Biochemist: A tyrosine on a loop of mouse growth/differentiation factor 2 marks this site, with several side chains of an 81-residue minibinder gathered around it.

The target is: STGASSHCQKTSLRVNFEDIGWDSWIIAPKEYDAYECKGGCFFPLADDVTPTKHAIVQTLVHLKFPTKVGKACCVPTKLSPISILYKDDMGVPTLKYHYEGMSVAECGCR

The starting binder is: GKEKAIALIDEIIAEVDKGASLKFLIRFGLKSLKEMEKELKNQRLKNLVRVVASYLKKGANSPKDIKKVFIRLKEIIEEEN

Structural biologist: That is the target's Tyr97. Binder helices 3 and 4 also cover its strand residues Leu85, Pro93 and Leu95. All structures and binding effects here are computed, not measured.

Biochemist: In the binder, Leu48 rests against the target's Ser83, Leu95 and Tyr97, and Tyr55 against its Ile27, Leu85 and Pro93. Is L48W+Y55L predicted to bind more tightly than the start?

Structural biologist: No, far less tightly. No reliable bound arrangement emerges. Crowding at 48 or the missing ring at 55 could be responsible.

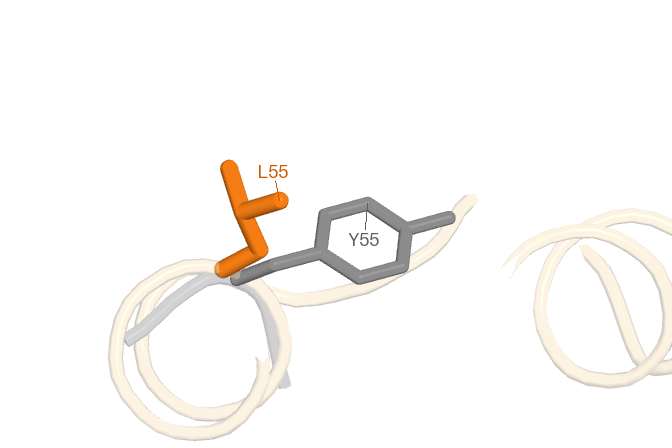
Y55L, with the old binder overlaid on the new pose, the old side chain gray and the new orange; target residues, blue in close-ups, are too distant to draw. In every panel, a dashed line is a polar contact in that particular model; the text follows the consensus of the predictions, so the two can differ.

Biochemist: Binder Asn42 grazes the target's Tyr97, while Arg44 lies against it and hydrogen-bonds to its backbone and to target Ser83 and His98. How does N42K+R44E alter the interaction?

Structural biologist: The predicted interaction is enhanced, making this the running best. Lys42 still only grazes Tyr97; Glu44 keeps the Tyr97 packing and His98 bond but drops the other bonds. An acid may suit that histidine better, though neither mutation is isolated.

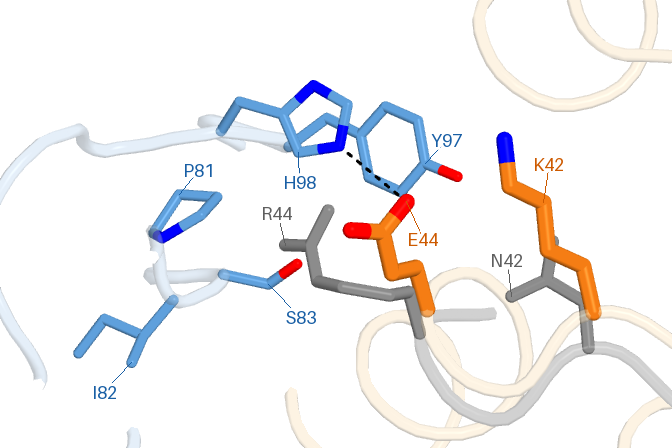
R44E and N42K, with target Ser83, Tyr97 and His98.

Biochemist: Binder Glu35, in helix 2, and Gly59, in helix 3, make no lasting target contact. What's the verdict on E35R+G59A?

Structural biologist: Neutral: predicted binding is about unchanged, so neither is kept. Arg35 stays clear and Ala59 brushes the target's Ile27. Binder Lys58 gains target Lys30 while Tyr55 loses Ile27, perhaps an even trade.

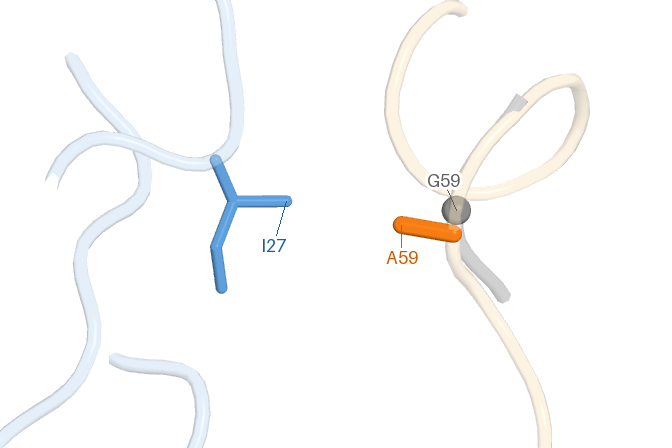
G59A, with target Ile27.

Biochemist: Binder Leu45 leans on the target's Tyr97. Is L45W an improvement over the running best?

Structural biologist: No, it's a large predicted step backward. Trp45 keeps that contact and adds a hydrogen bond to Tyr97, but binder Leu48 loses target Ser83. The bulky ring may disturb how helix 3 sits.

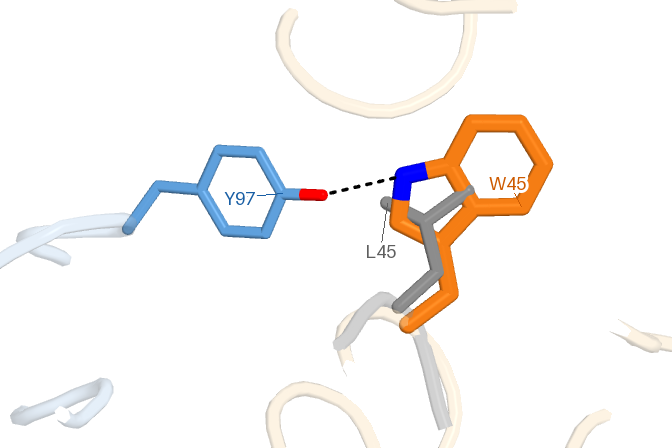
L45W, with target Tyr97.

Biochemist: Binder Ser54 just reaches the target's Ala28, and Glu80 lies against its Tyr97. Does S54E+E80D bind more tightly?

Structural biologist: Yes, by prediction, and both carry forward. Glu54 meets the target's Ala28 and Pro29 and hydrogen-bonds to its Lys30 backbone, while Asp80 adds a hydrogen bond to Tyr97. A longer reach at 54, a better-placed acid at 80, or both could explain it.

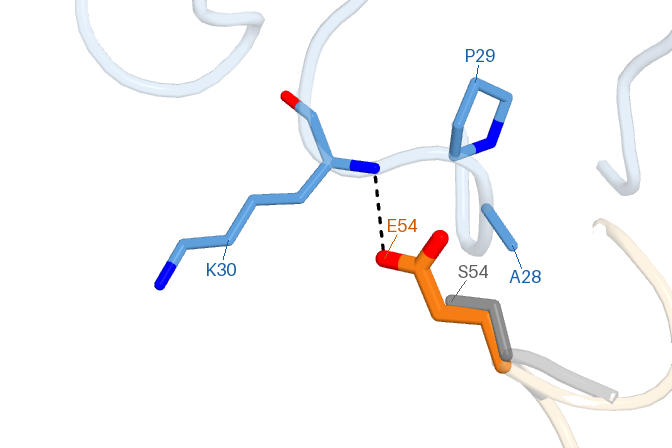
S54E, with target Ala28, Pro29 and Lys30.

Biochemist: Binder Ile12, in helix 1, is off the interface, and Lys68, in helix 4, skims the target's Val92. What does I12V+K68R do to the interaction?

Structural biologist: It is slightly enhanced in the model, giving a new running best. Val12 remains out of contact, while Arg68 settles against Val92. Arginine's broad tip may cover that valine better, but I can't separate the two mutations.

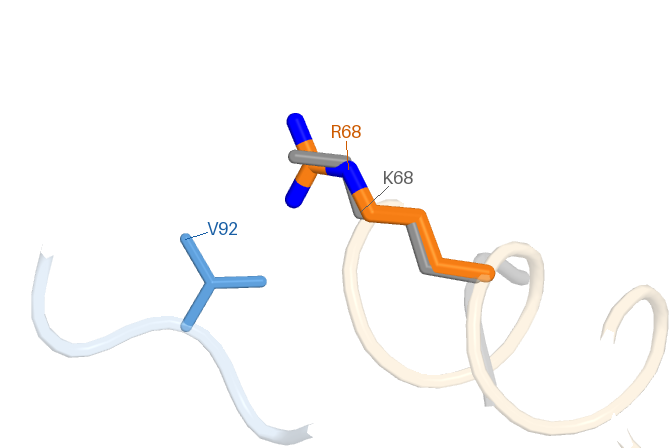
K68R, with target Val92.

Biochemist: Binder Glu44 engages the target's Tyr97 and His98, and Glu54 its loop from Ala28 to Lys30. What's the verdict on E44V+E54F?

Structural biologist: Unfavourable, with far weaker predicted binding and no trustworthy placement on the target. Neither new side chain can hydrogen-bond, so the loss of polar anchors is a plausible cause.

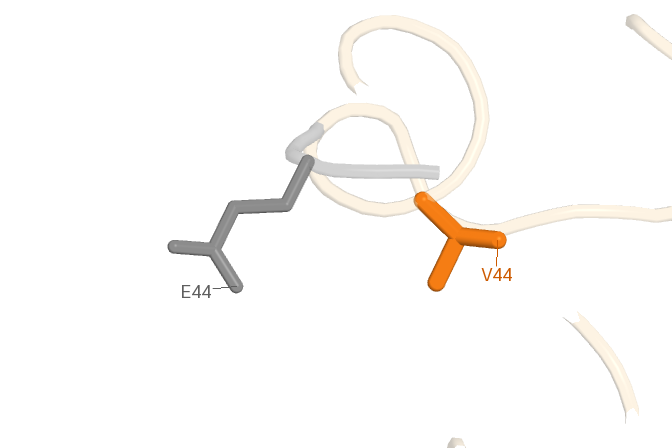
E44V, with the old binder overlaid on the new pose and no target residue near enough to draw.

Biochemist: L48A trims the binder leucine touching the target's Ser83, Leu95 and Tyr97. Is that an improvement?

Structural biologist: No, it's predicted to be on par, and leucine stays. Ala48 reaches only Tyr97, but binder Glu44 and Val69 gain packing against target His98 and Pro93 respectively, which may compensate.

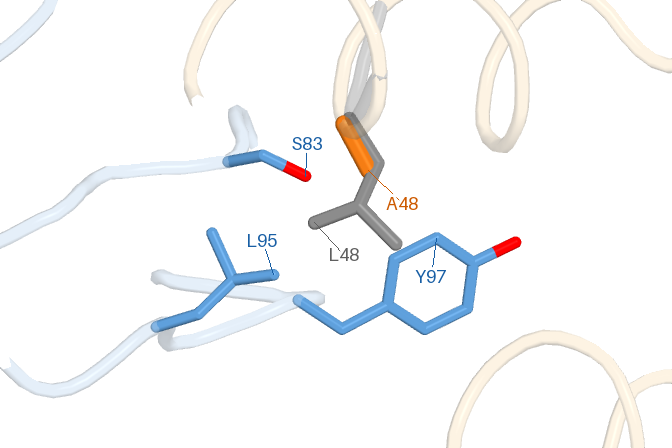
L48A, with target Ser83, Leu95 and Tyr97.

Biochemist: L48H+Y55I replaces that same leucine and the binder tyrosine lying over the target's Leu85 and Pro93. Does this mutant bind more tightly?

Structural biologist: No, far less tightly in the prediction, and its placement is too uncertain to read contacts. A polar ring may fit poorly at 48, or isoleucine may fail to replace tyrosine's flat surface.

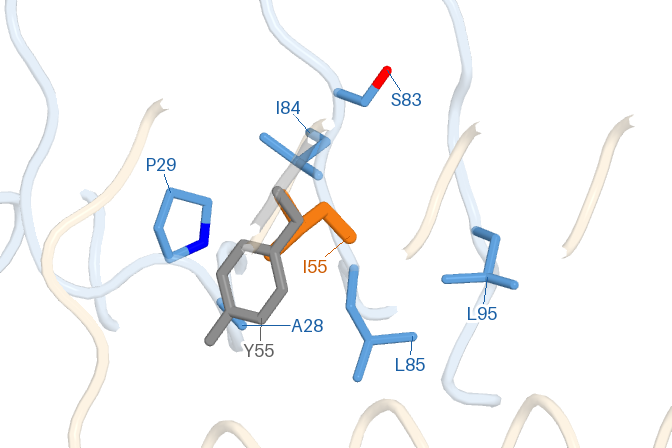
Y55I, with the old binder overlaid on the new pose, and target residues including Ala28, Leu85 and Leu95.

Biochemist: Binder Lys57, in helix 3, has no persistent partner on the target. How does K57A alter the interaction?

Structural biologist: The modelled interaction is slightly enhanced, and the mutation is kept. Ala57 has no partner either, so contacts don't explain it. Alanine might steady the helix.

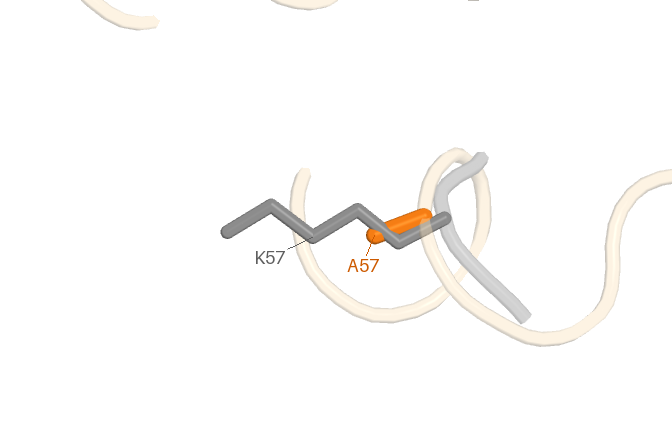
K57A, with no target residue near enough to draw.

Biochemist: Binder Lys42 brushes the target's Tyr97, and Ile76, in helix 4, sits against its Leu95 and Tyr97. What's the verdict on K42I+I76E?

Structural biologist: Unfavourable, with much weaker computed binding. Ile42 makes no stable contact, Glu76 loses Leu95, and binder Glu44 and Asp80 lose their hydrogen bonds to the target. I suspect a cost for putting charge on a hydrophobic patch, though K42I may contribute.

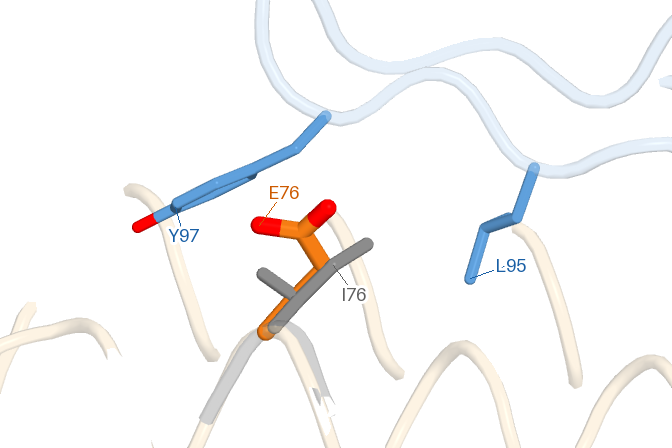
I76E, with target Leu95 and Tyr97.

Biochemist: Binder Arg72, in helix 4, lies along the target's Leu95. Is R72F an improvement?

Structural biologist: No, it's a predicted step backward. Phe72 touches target Thr94 as well as Leu95, but binder Tyr55 loses target Pro93. The rigid ring may gain its contact at the expense of nearby packing.

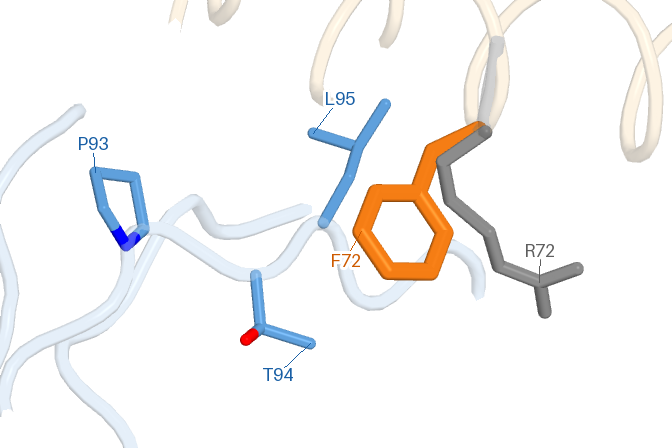
R72F, with target Pro93, Thr94 and Leu95.

Biochemist: Binder Glu44 touches the target's Tyr97 and bonds to its His98, while Ala57 is out of contact. Does E44R+A57K bind more tightly?

Structural biologist: No, less tightly, as modelled. Arg44 regains its bonds to target Ser83 and the Tyr97 backbone but lacks the His98 bond. Lys57 stays clear, and binder Arg68 loses target Val92. Both mutations add positive charge, which may be unwelcome here.

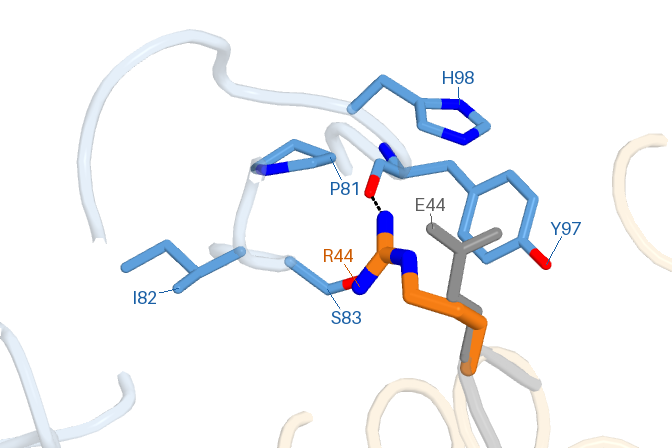
E44R, with target Ser83, Tyr97 and His98.

Biochemist: Binder Leu48 contacts the target's Ser83, Leu95 and Tyr97, and Asp65 its Pro93. How does L48Y+D65I change the interaction?

Structural biologist: The predicted interaction is greatly diminished. Tyr48 loses Leu95, Ile65 leaves Pro93, and binder Glu54 loses target Pro29 and the Lys30 backbone bond. That suggests a shifted interface, which either mutation could cause.

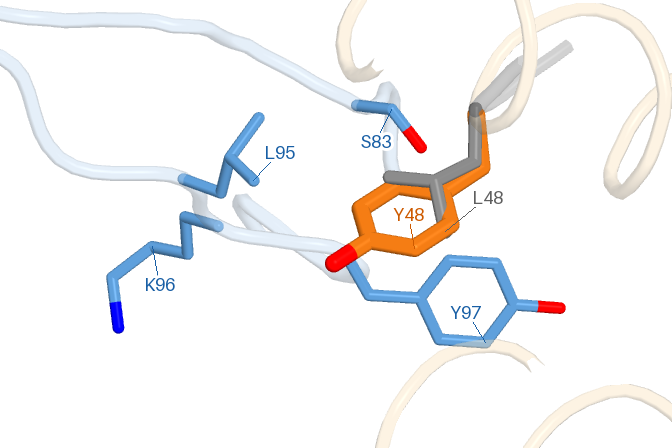
L48Y, with target Ser83, Leu95, Lys96 and Tyr97.

Biochemist: Binder Val51 nestles among the target's Ala28, Ser83, Ile84 and Leu85, and Asp80 bonds to its Tyr97. What's the verdict on V51L+D80F?

Structural biologist: Unfavourable: expected binding is far weaker. Leu51 adds target Pro29, but Phe80 touches Tyr97 without a hydrogen bond, and binder Glu44, Leu45 and Leu48 lose contacts. Leucine may wedge helix 3 outward, or the missing acid may matter.

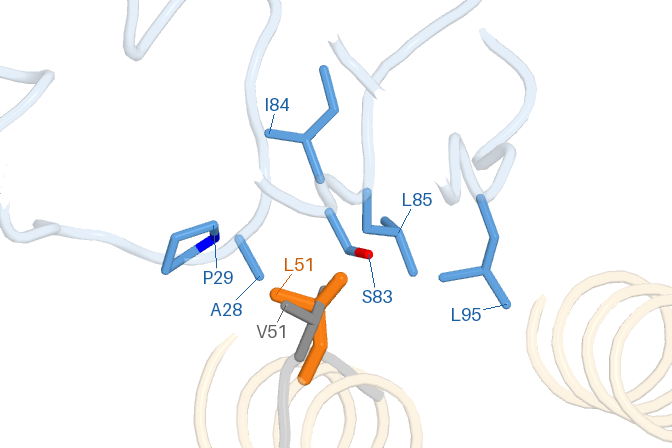
V51L, with target Ala28, Pro29, Ser83, Ile84 and Leu85.

Biochemist: L48A+I71V shortens the binder leucine beside the target's Ser83, Leu95 and Tyr97, plus a helix 4 residue outside the interface. Is it an improvement?

Structural biologist: No, it's on par in the model, and neither is kept. Ala48 again retains only Tyr97, and Val71 stays clear. Binder Val69 gains target Pro93 while Asp80 loses its Tyr97 packing, so small adjustments seem to balance.

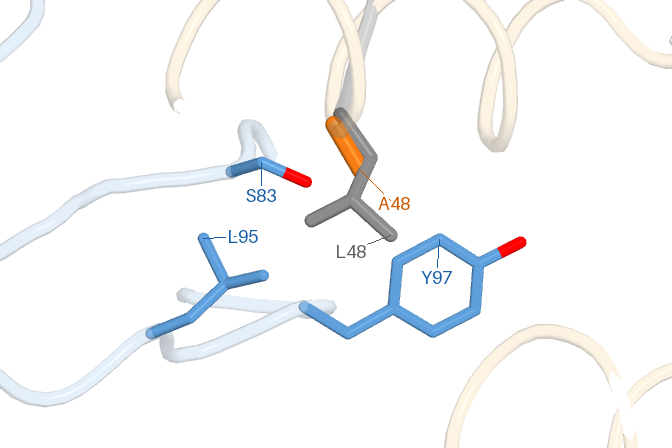
L48A, with target Ser83, Leu95 and Tyr97.

Biochemist: Binder Glu44 and Leu48 share the target's Tyr97, the former also bonding to His98 and the latter touching Ser83 and Leu95. Does E44Q+L48S bind more tightly?

Structural biologist: No, it's predicted to bind far less tightly. Both new residues hydrogen-bond to Ser83, and Gln44 bonds to the Tyr97 backbone, but the His98 bond goes and Ser48 loses leucine's packing. Since alanine is tolerated at 48, polarity there or the lost charge at 44 seems likelier than size to be the cause.

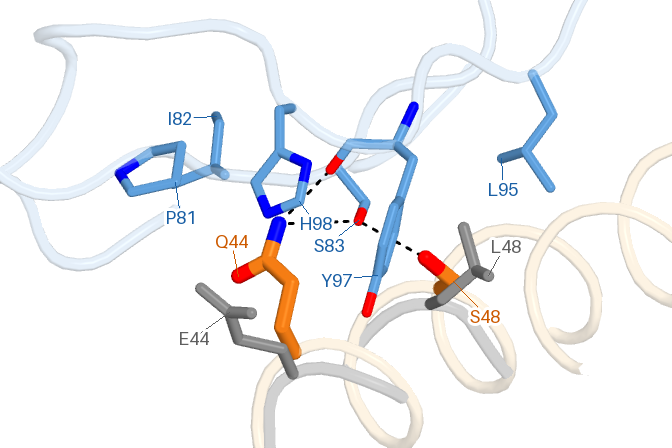
E44Q+L48S, with target Ser83, Leu95, Tyr97 and His98.

Biochemist: Which design comes out best overall?

Structural biologist: The one carrying I12V+N42K+R44E+S54E+K57A+K68R+E80D. It is predicted to bind far better than the start, with a confidently modelled interface.

Its sequence is: GKEKAIALIDEVIAEVDKGASLKFLIRFGLKSLKEMEKELKKQELKNLVRVVAEYLAKGANSPKDIKRVFIRLKEIIEEDN

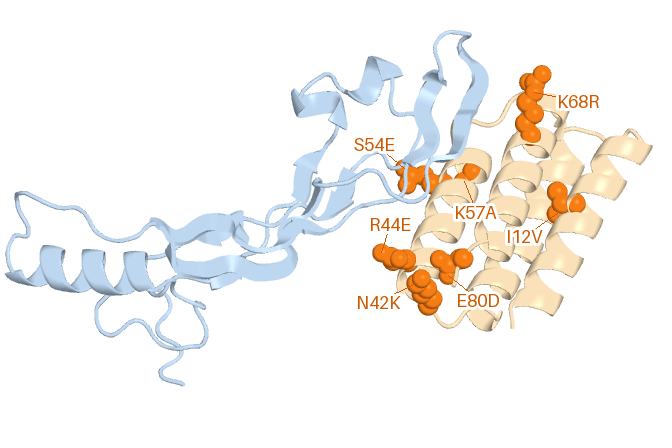
The whole final complex, with the target pale blue, the binder pale orange and side chains that differ from the start as orange spheres.

Biochemist: What does this target want from a binder?

Structural biologist: The predictions favour a hydrophobic centre of moderately sized side chains. Binder Leu45, Leu48 and Ile76 meet the target's Tyr97; Val52, Leu73 and the flexible Arg72 cover its Leu95; Val51 and Val69 meet its Leu85; and the aromatic Tyr55 spans its Ile27, Leu85 and Pro93. Position 48 also accepts alanine.

Around that centre they favour hydrogen-bonding acids on the binder: Glu44 for the target's His98, Glu54 for its Lys30 backbone and Asp80 for its Tyr97. Binder Arg68, against target Val92, and Ala57 accompany smaller gains. Except for Ala57, these arrive in paired mutations, so individual credit is uncertain.

The predictions disfavour tryptophan at binder position 45 and phenylalanine at 72. Paired mutants also caution against bulky or polar residues at 48, enlarging Val51, removing the ring at 55, charging 76 or replacing those acids. Extra contacts and hydrogen bonds often accompany weaker predicted binding when existing ones are lost, so the favoured design adds to the rim while keeping the central packing intact.